The problem this site poses is one of mixed chemistry. An exposed strand offers backbone groups that want hydrogen-bonding partners, and arginines, a lysine and histidines crowd around it. Close by, a helix and a loop add acidic side chains and a small greasy patch of methionine and proline. A binder has to bury the grease, match the charges and satisfy the backbone, all at once.

The target is EthD, the ethyl tert-butyl ether degradation protein from Mesorhizobium sp. L-2-11, or perhaps one domain of it. The binder is a nanobody, numbered here straight along its chain. Every structure and every binding outcome that follows is computed from models; none has been tested at the bench.

Target sequence: MIGCLRAVIPRMRDIDGWAFRPSFGRRRPTLRLVHSPFGQGMNQPMFTRTALFEGKILEGQEDAFFSAVEERLLPIWQRLPRVQDVRLYKPVRRDADAPEIFLVLEIDYPSIEAIEEAMASPERELAKSAHEAIMPMYEGRHYHLVSLRLANFLAASG

Starting binder: QVQLVESGGGLVQAGASLRLSCAASGSFSSGDVSFMGWYRQAPGKQRELVAAISIGSGEINYADSVKGRFTISRDRAKNMVYLQMNSLKPEDTAVYYCNFKTFYEDRNESSWGQGTQVTVSS

This is the structural model for those sequences.
């Protein structure tokens, strides 16, 4: 069943007014929300705002950089309104032609409106200010991707 | 795009002073600048922080090796940043780079200049 399960993402809920409206014509360009096959706690839509830090940490600054992220930034990110989870990743391998990403931050929210509330909050202004503490330690930029979780499948051999 | 040009480098004797300047130009709002800094890199060594201004807090940071001798300052109206370097030592010999970071809509962008050489002879 594994190959079929991986090839087929559960289709969106087809009940009671769950419908995305396409912006062009009658077709929806956005993905449908679907019922999760993994139980009721996993059925709620969830959004992740991902920050990708592209560039490089200056040589000799890696320990100081990650210490500052964990000590100064993470406590503020955990206090953002409506935040459900905060995940921090250090990339350790990439394809040779892929962007050089040195930090990935994922923050889960229940909705787009929750993200907007967090971005308008005093905690976000504190995070912006605290970010200045790590700016001397790296060169590059960061930007965001907001994703809707489509499905969550357990490994077939688990 | 922010473009940065450093100037003011040169060859001087130990004990002398130099003033480096960095001019920012290009497409950006001056209100979005969140960080201005000077870094240096000696041959065969890593680039290191010399001095920085955190715009939001107004905090100024100096490397320990330059405290009391170097002063960073800025001209807010012209998007200029300066490094006054007094009591120069041979150990200050390096290429000096200007760095600006902008922060807008929870994103940052970083720009570097091409560098200006400072050589301090004993």
């Amino acid at each position: 069943m594994i190959g079929c399960l991986r090839a087929v993402i559960p289709r969106m809920r087809d009940i009671d007014g769950w419908a995305f409206r396409p912006s062009f014509g009658r077709r929806r360009p956005t993905l449908r929300l679907v019922h999760s096959p993994f139980g009721q706690g996993m059925n709620q839509p969830m959004f992740t705002r991902t920050a990708l830090f592209e560039g490089k940490i200056l040589e000799g600054q890696e320990d100081a950089f990650f210490s500052a992220v964990e000590e100064r930034l993470l406590p503020i990110w955990q206090r953002l309104p409506r935040v459900q989870d905060v995940r921090l990743y250090k990339p350790v391998r990439r394809d040779a032609d892929a962007p050089e990403i040195f930090l990935v931050l994922e923050i889960d929210y229940p909705s787009i409106e929750a993200i907007e509330e967090a971005m308008a909050s005093p905690e976000r202004e504190l995070a912006k200010s605290a970010h200045e503490a790590i700016m001397p330690m790296y060169e590059g930029r960061h930007y965001h991707l907001v994703s809707l979780r489509l499905a969550n499948f357990l490994a077939a051999s688990g | 795009q922010v473009q940065l040009v450093e100037s003011g480098g040169g060859l001087v004797q130990a004990g002398a002073s130099l003033r480096l300047s960095c001019a920012a130009s290009g497409s950006f709002s001056s209100g979005d600048v969140s960080f201005m800094g000077w870094y240096r890199q000696a041959p065969g060594k890593q680039r290191e922080l010399v001095a920085a201004i955190s715009i939001g807090s107004g905090e100024i940071n100096y490397a320990d090796s330059v405290k009391g001798r170097f002063t960073i300052s800025r001209d807010r109206a012209k998007n200029m940043v300066y490094l006054q370097m007094n009591s120069l030592k041979p150990e200050d010999t390096a290429v000096y780079y200007c760095n600006f970071k902008t922060f807008y809509e929870d994103r940052n962008e970083s720009s570097w200049g091409q560098g200006t050489q400072v050589t301090v002879s004993s």

In the starting model, the binder's Phe35, in CDR1, covers the target's Met135 and Pro136. The framework residue Arg47 pairs with the target's Glu139. CDR3 does much of the rest: Phe103 lies on Lys128 and His142, Asp106 forms salt bridges with Arg49 and Arg124, Asn108 bonds with His142, and Glu109 pairs with Arg141.

Trial 1 combines S57N in CDR2 with F103A and N108K in CDR3. Together they are predicted to bind worse, so the starting design stays the best design so far. Before the edits, Ser57 only grazes the target's Glu132, Phe103 lies on Lys128 and His142, and Asn108 hydrogen-bonds with Tyr138 and His142 while resting on Arg141. Afterward the model cannot place the binder with confidence, so there are no new contacts to trust. One plausible reason is charge: N108K sets a lysine beside the target's Arg141. But F103A also strips away an aromatic ring, and the trial cannot separate the three edits.

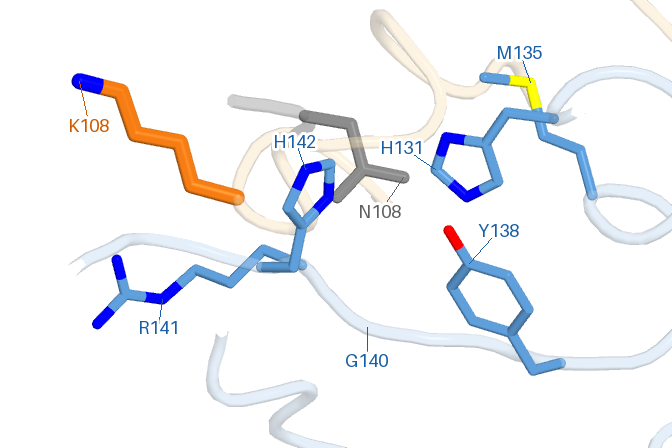
N108K, with the old side chain in gray, the new one in orange and the target's His131, Met135, Tyr138, Gly140, Arg141 and His142 in blue, the variant laid onto the earlier design's pose. Here and below, any dashes link polar atoms that lie close in one sampled model; the text counts only contacts that most of the models share.

Trial 2 makes one edit near the end of CDR3, S110D. It is predicted to bind far better, and becomes the best design so far. The old Ser110 just grazes the target's Gly140. Asp110 rests against that glycine, and its side chain hydrogen-bonds to the glycine's backbone. The binder's Asn108 gains a side-chain bond to the same backbone. The likely reason is reach: aspartate carries its polar group farther out than serine does.

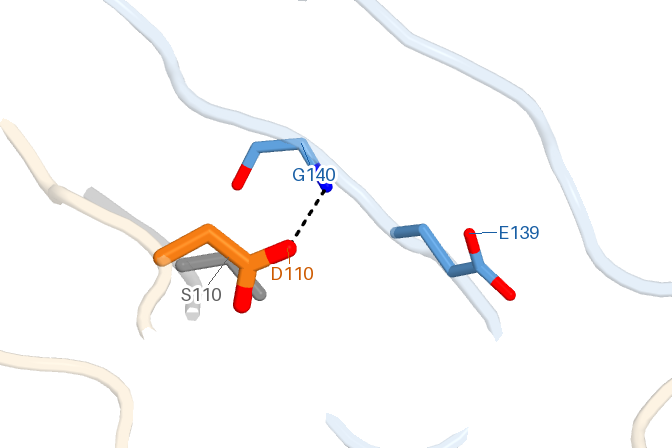
S110D beside the target's Glu139 and Gly140.

Trial 3 turns to CDR2 with S54G, which removes a small polar side chain facing the target's helix. The edit is computed to be favorable, by a plain margin, and it is carried forward. Ser54 packs against Glu132, whereas Gly54 makes only slight contact there. In exchange, the neighboring Ser57 now hydrogen-bonds to Glu132, and Arg47 lies against Glu139. Contacts from Ser34 to Met135 and from Phe103 to His131 are lost. Perhaps the smaller residue gives Ser57 room to meet the glutamate, a better use of a polar partner than packing alone.

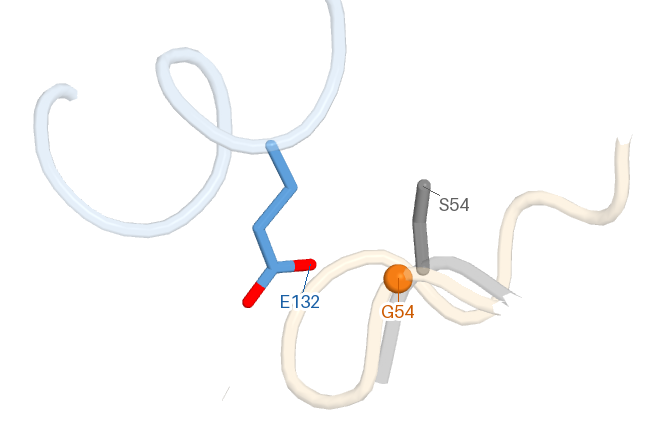
S54G beside the target's Glu132.

Trial 4 goes back to CDR3 with E105Q, E109W and D110S. The combination is far less likely to bind, by the model, and the best design so far is unchanged. Residue 105 has no steady contact with the target in either form. At 109, glutamate's salt bridge with Arg141 gives way to tryptophan merely lying on that arginine. At 110, serine loses the bond to the Gly140 backbone, and Asn108 loses its own bond there. New hydrogen bonds from Lys101 to the Met135 backbone and from Trp112 to Glu139 do not make up the difference. The return to serine fits what trial 2 shows on its own; how much E109W adds to the damage is unknown.

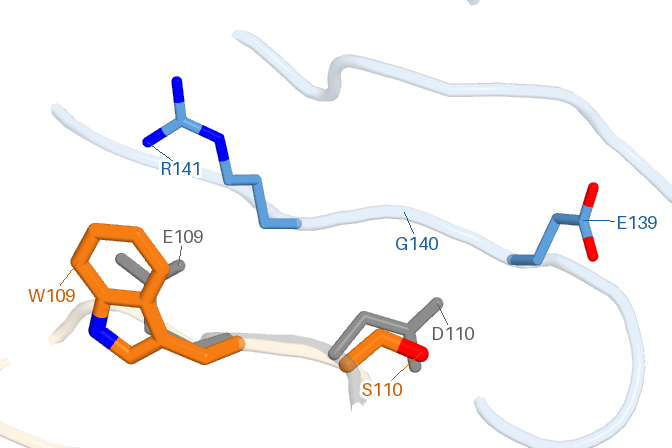
D110S and E109W, with the target's Glu139, Gly140 and Arg141.

Trial 5 joins S29D in CDR1 with T102V and F103W in CDR3. The set is predicted to improve binding plainly, and all three edits are carried forward. Residues 29 and 102 have no steady target contact before or after. At 103, tryptophan covers the same two residues as phenylalanine did, Lys128 and His142. Around it, Ser34 packs on Met135 again and Lys101 gains a bond to the Gly140 backbone, while Asn108 gives up several contacts, including its side-chain bonds to the backbones of Gly140 and His142. Tryptophan's larger aromatic surface is a reasonable guess at the cause, but the trial does not isolate it.

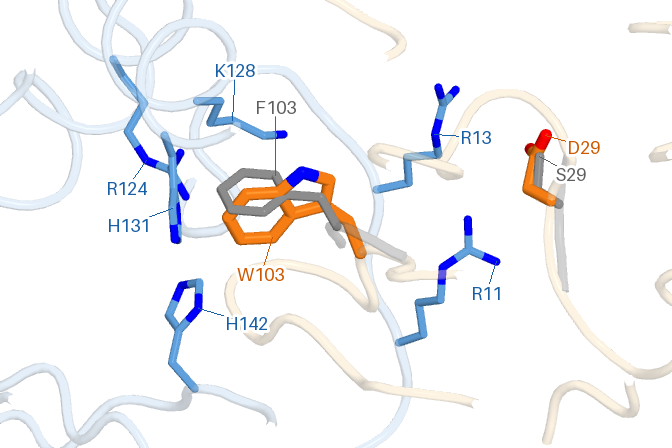
F103W and S29D, with the target's Arg11, Arg13, Arg124, Lys128, His131 and His142, the old binder laid onto the new pose.

Trial 6 tests E105M, which swaps a charged CDR3 side chain for a greasy one. Predicted binding stays about the same, and the edit is not kept. Neither glutamate nor methionine holds a steady contact with the target, which probably explains why so large a change in character counts for so little.

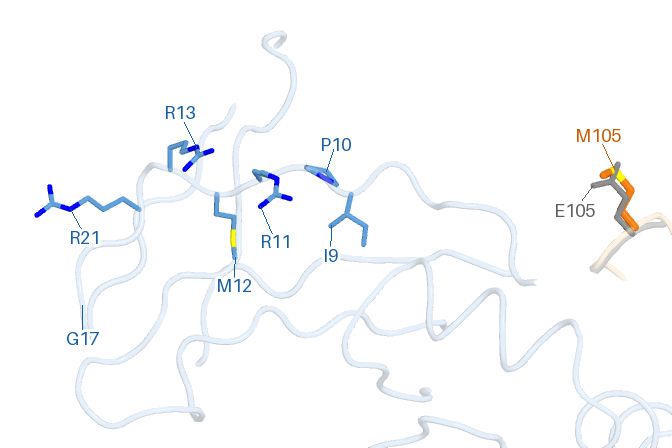
E105M, with the target's Ile9, Pro10, Arg11, Met12, Arg13, Gly17 and Arg21.

Trial 7 moves to the greasy patch with F35M in CDR1. By the model, this edit is neither more nor less likely to bind, and Phe35 stays. Both side chains pack on the target's Met135 and Pro136, so it seems that a sizeable nonpolar group is enough here, aromatic or not. Some contacts elsewhere disappear, among them Arg47 packing on Glu139 and the Lys101 bond to the Gly140 backbone, with no clear penalty.

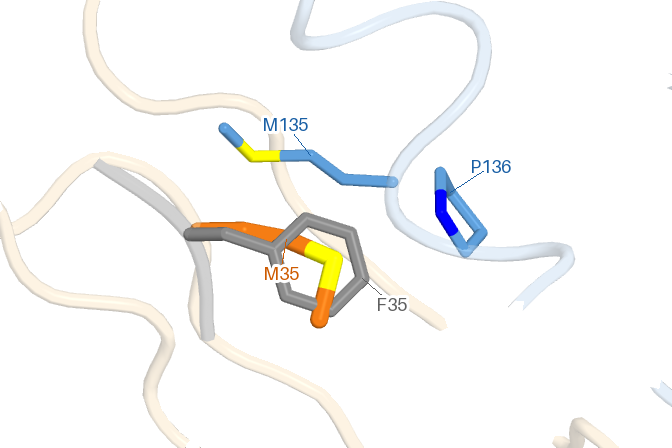
F35M beside the target's Met135 and Pro136.

Trial 8 brings together I55K and E59D in CDR2 and D106R in CDR3. As a group they are predicted to impair binding, and none is kept. Residue 55 keeps its backbone hydrogen bond to Glu132 whichever side chain it carries. Glu59 has a salt bridge with Arg72; the shorter Asp59 loses it and ends up near the like-charged Glu132. Asp106 pairs with Arg49 and Arg124, while Arg106 turns to Glu116 and Met119 instead. Misplaced charge at 59 and 106 is the natural suspect, though the two cannot be told apart here.

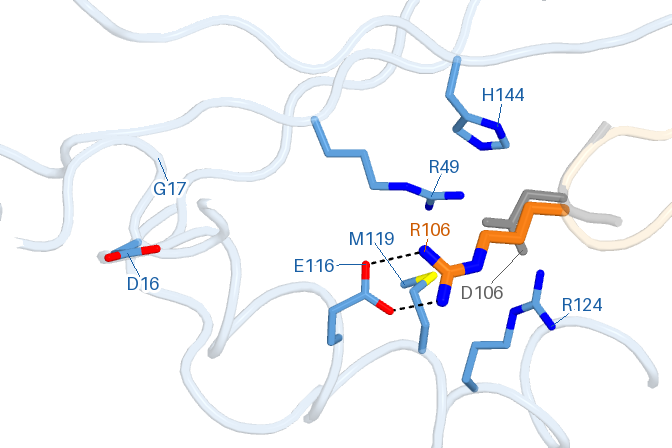
D106R, with the target's Asp16, Gly17, Arg49, Glu116, Met119, Arg124 and His144.

Trial 9 adds bulk in three places: D32Y in CDR1, G54R in CDR2 and E105F in CDR3. The combination is predicted to bind far worse, and the best design so far stands. Before the edits, Asp32 and Glu105 have no steady contact and Gly54 sits lightly by Glu132. Afterward the model no longer settles on a reliable placement, so the contacts cannot say which edit does the harm. Bulk at 54, where trial 3 favors glycine, is one possibility.

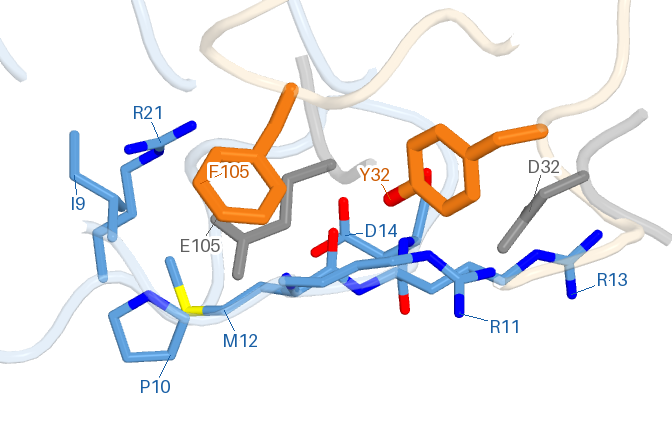
E105F and D32Y, with the target's Ile9, Pro10, Arg11, Met12, Arg13, Asp14 and Arg21, the variant laid onto the earlier design's pose.

Trial 10 changes position 103 alone, with W103M. It is computed to be unfavorable, and Trp103 remains. Tryptophan spans Lys128 and His142; methionine reaches only His142. Asn108 regains contacts with Gly140 and Arg141, but Glu109 no longer packs on Arg141. The simplest reading is that methionine lacks the broad aromatic face that can cover both residues.

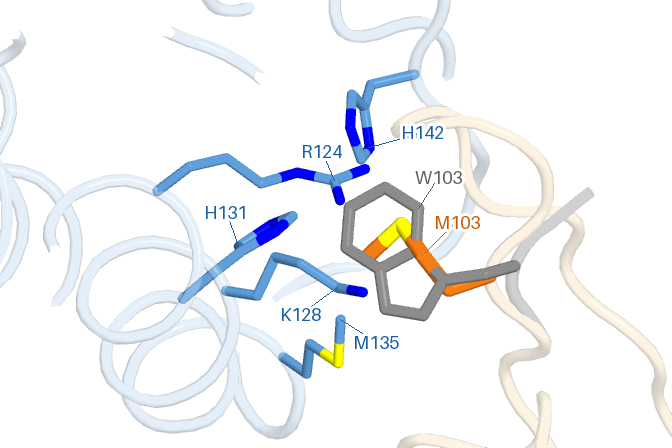
W103M, with the target's Arg124, Lys128, His131, Met135 and His142.

Trial 11 asks about charge at 110, with D110Q. Predicted binding is essentially unchanged, and Asp110 stays. Glutamine still hydrogen-bonds to the Gly140 backbone and also touches Glu139, while Lys101 loses its own bond to Gly140. So the negative charge seems less important than a polar side chain long enough to reach that backbone.

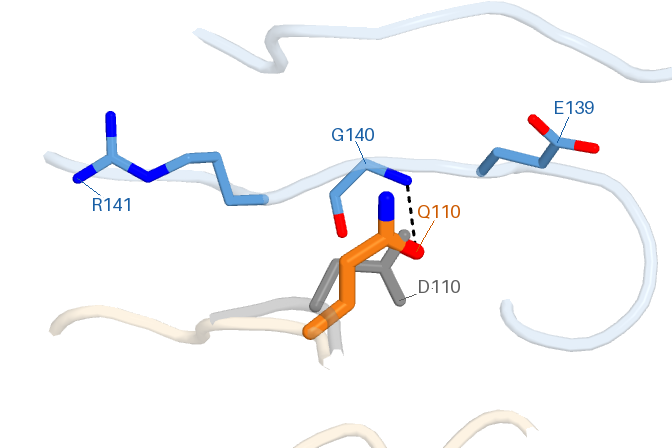
D110Q, with the target's Glu139, Gly140 and Arg141.

Trial 12 removes the acid at the arginine pair with D106S. Perhaps surprisingly, the model sees no real difference in binding, and the edit is not adopted. Both salt bridges, to Arg49 and Arg124, vanish; the backbone bond from residue 106 to His144 survives. It may be that what the salt bridges give is largely repaid in the cost of stripping water from the charges.

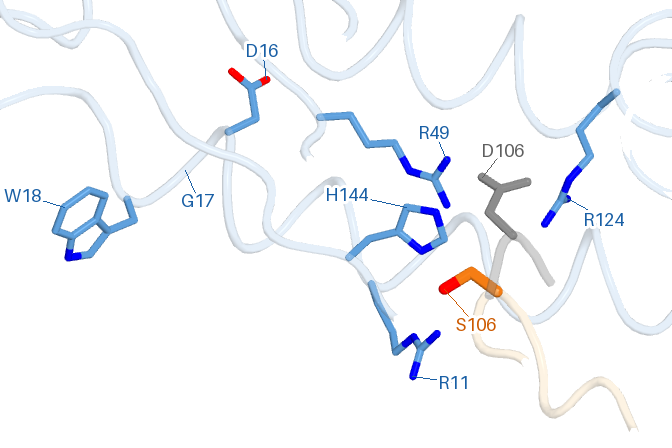
D106S, with the target's Arg11, Asp16, Gly17, Trp18, Arg49, Arg124 and His144.

Trial 13 tries the neutral near-twin of aspartate, D106N. Again the prediction is level, and Asp106 stays. Asparagine trades the two salt bridges for one hydrogen bond to Arg124 and keeps the backbone bond to His144. Like serine, it suggests that this spot tolerates an uncharged polar group.

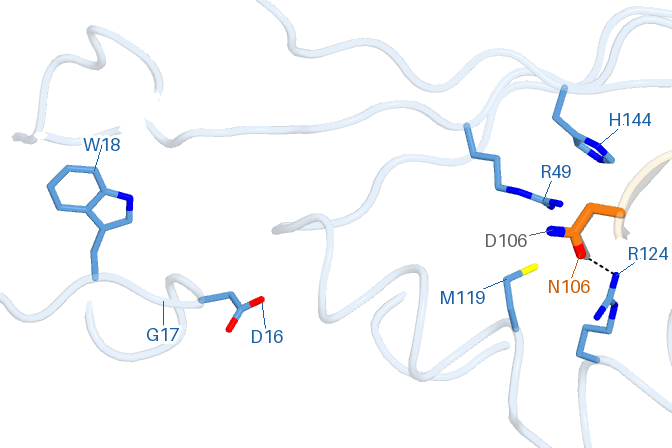
D106N, with the target's Asp16, Gly17, Trp18, Arg49, Met119, Arg124 and His144.

Trial 14 replaces a long, charged CDR3 side chain with a nonpolar one, K101I. The edit is predicted to bind far worse, and is set aside. Lys101 packs on Met135 and Tyr138 and hydrogen-bonds to the backbones of Tyr138 and Gly140. Ile101 keeps only Met135, and the whole binder shifts in the model. Isoleucine has no polar group to replace those bonds. The Gly140 bond is lost in several level trials, so it alone is unlikely to explain the drop.

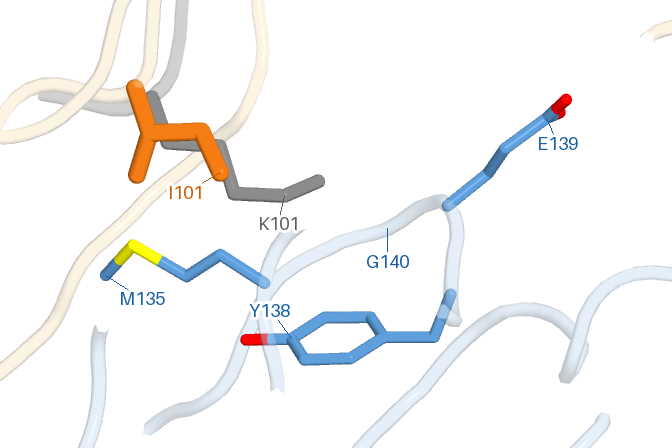
K101I, with the target's Met135, Tyr138, Glu139 and Gly140.

Trial 15 puts a large ring into CDR1 with G31F. Predicted binding holds about level, and Gly31 stays. Neither residue has a steady contact with the target, so the added ring probably has little there to grip.

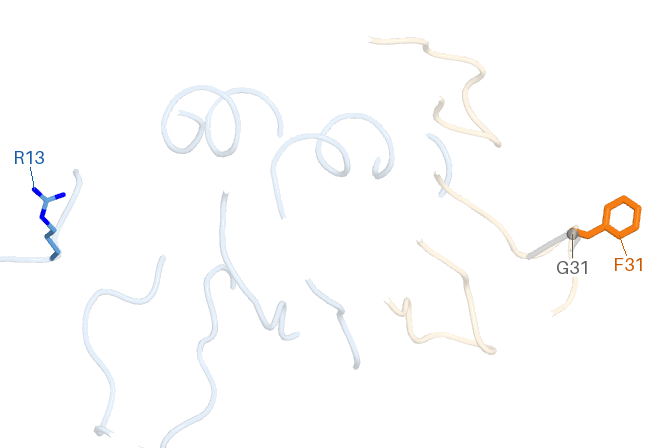
G31F beside the target's Arg13.

That leaves the design from trial 5 as the overall best, predicted to bind far better than the start. It carries S29D, S54G, T102V, F103W and S110D.

Final binder: QVQLVESGGGLVQAGASLRLSCAASGSFDSGDVSFMGWYRQAPGKQRELVAAIGIGSGEINYADSVKGRFTISRDRAKNMVYLQMNSLKPEDTAVYYCNFKVWYEDRNEDSWGQGTQVTVSS

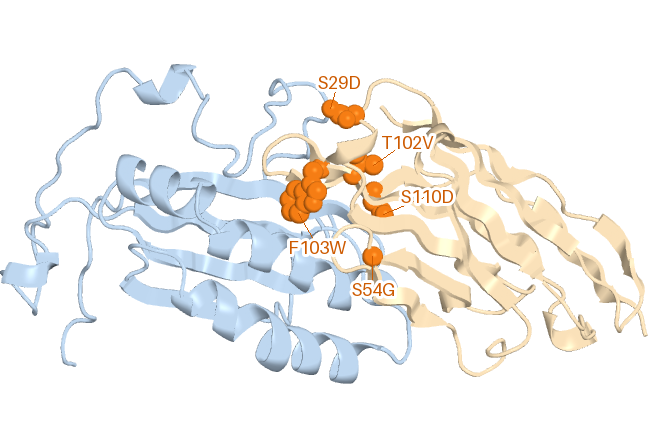
The whole final complex, with the target in pale blue, the binder in pale orange and the side chains that differ from the start as orange spheres.

So what does this target want? The predictions favor a CDR3 that meets the strand with polar reach. Position 110 needs a side chain that can bond to the Gly140 backbone: aspartate and glutamine both serve, and serine falls short. Position 101 wants lysine, which combines packing with hydrogen bonds, and isoleucine there is costly. Position 103 favors tryptophan over methionine across Lys128 and His142; its edge over phenylalanine is likely but not isolated.

In CDR1, position 35 needs a good-sized nonpolar side chain for Met135 and Pro136, and phenylalanine and methionine do equally well. In CDR2, glycine at 54 is favored over serine, and larger residues there are a risk, though arginine was tried only in company. Position 106 accepts aspartate, asparagine or serine; arginine, facing two target arginines, looks unwise, again with the doubt of a combined trial. Keeping Glu59 opposite Arg72 and Glu109 opposite Arg141 is sensible by charge, but neither is tested alone. Changes at 31 and 105, away from steady contact, are predicted to matter little singly, so effort is better spent where the binder meets the target.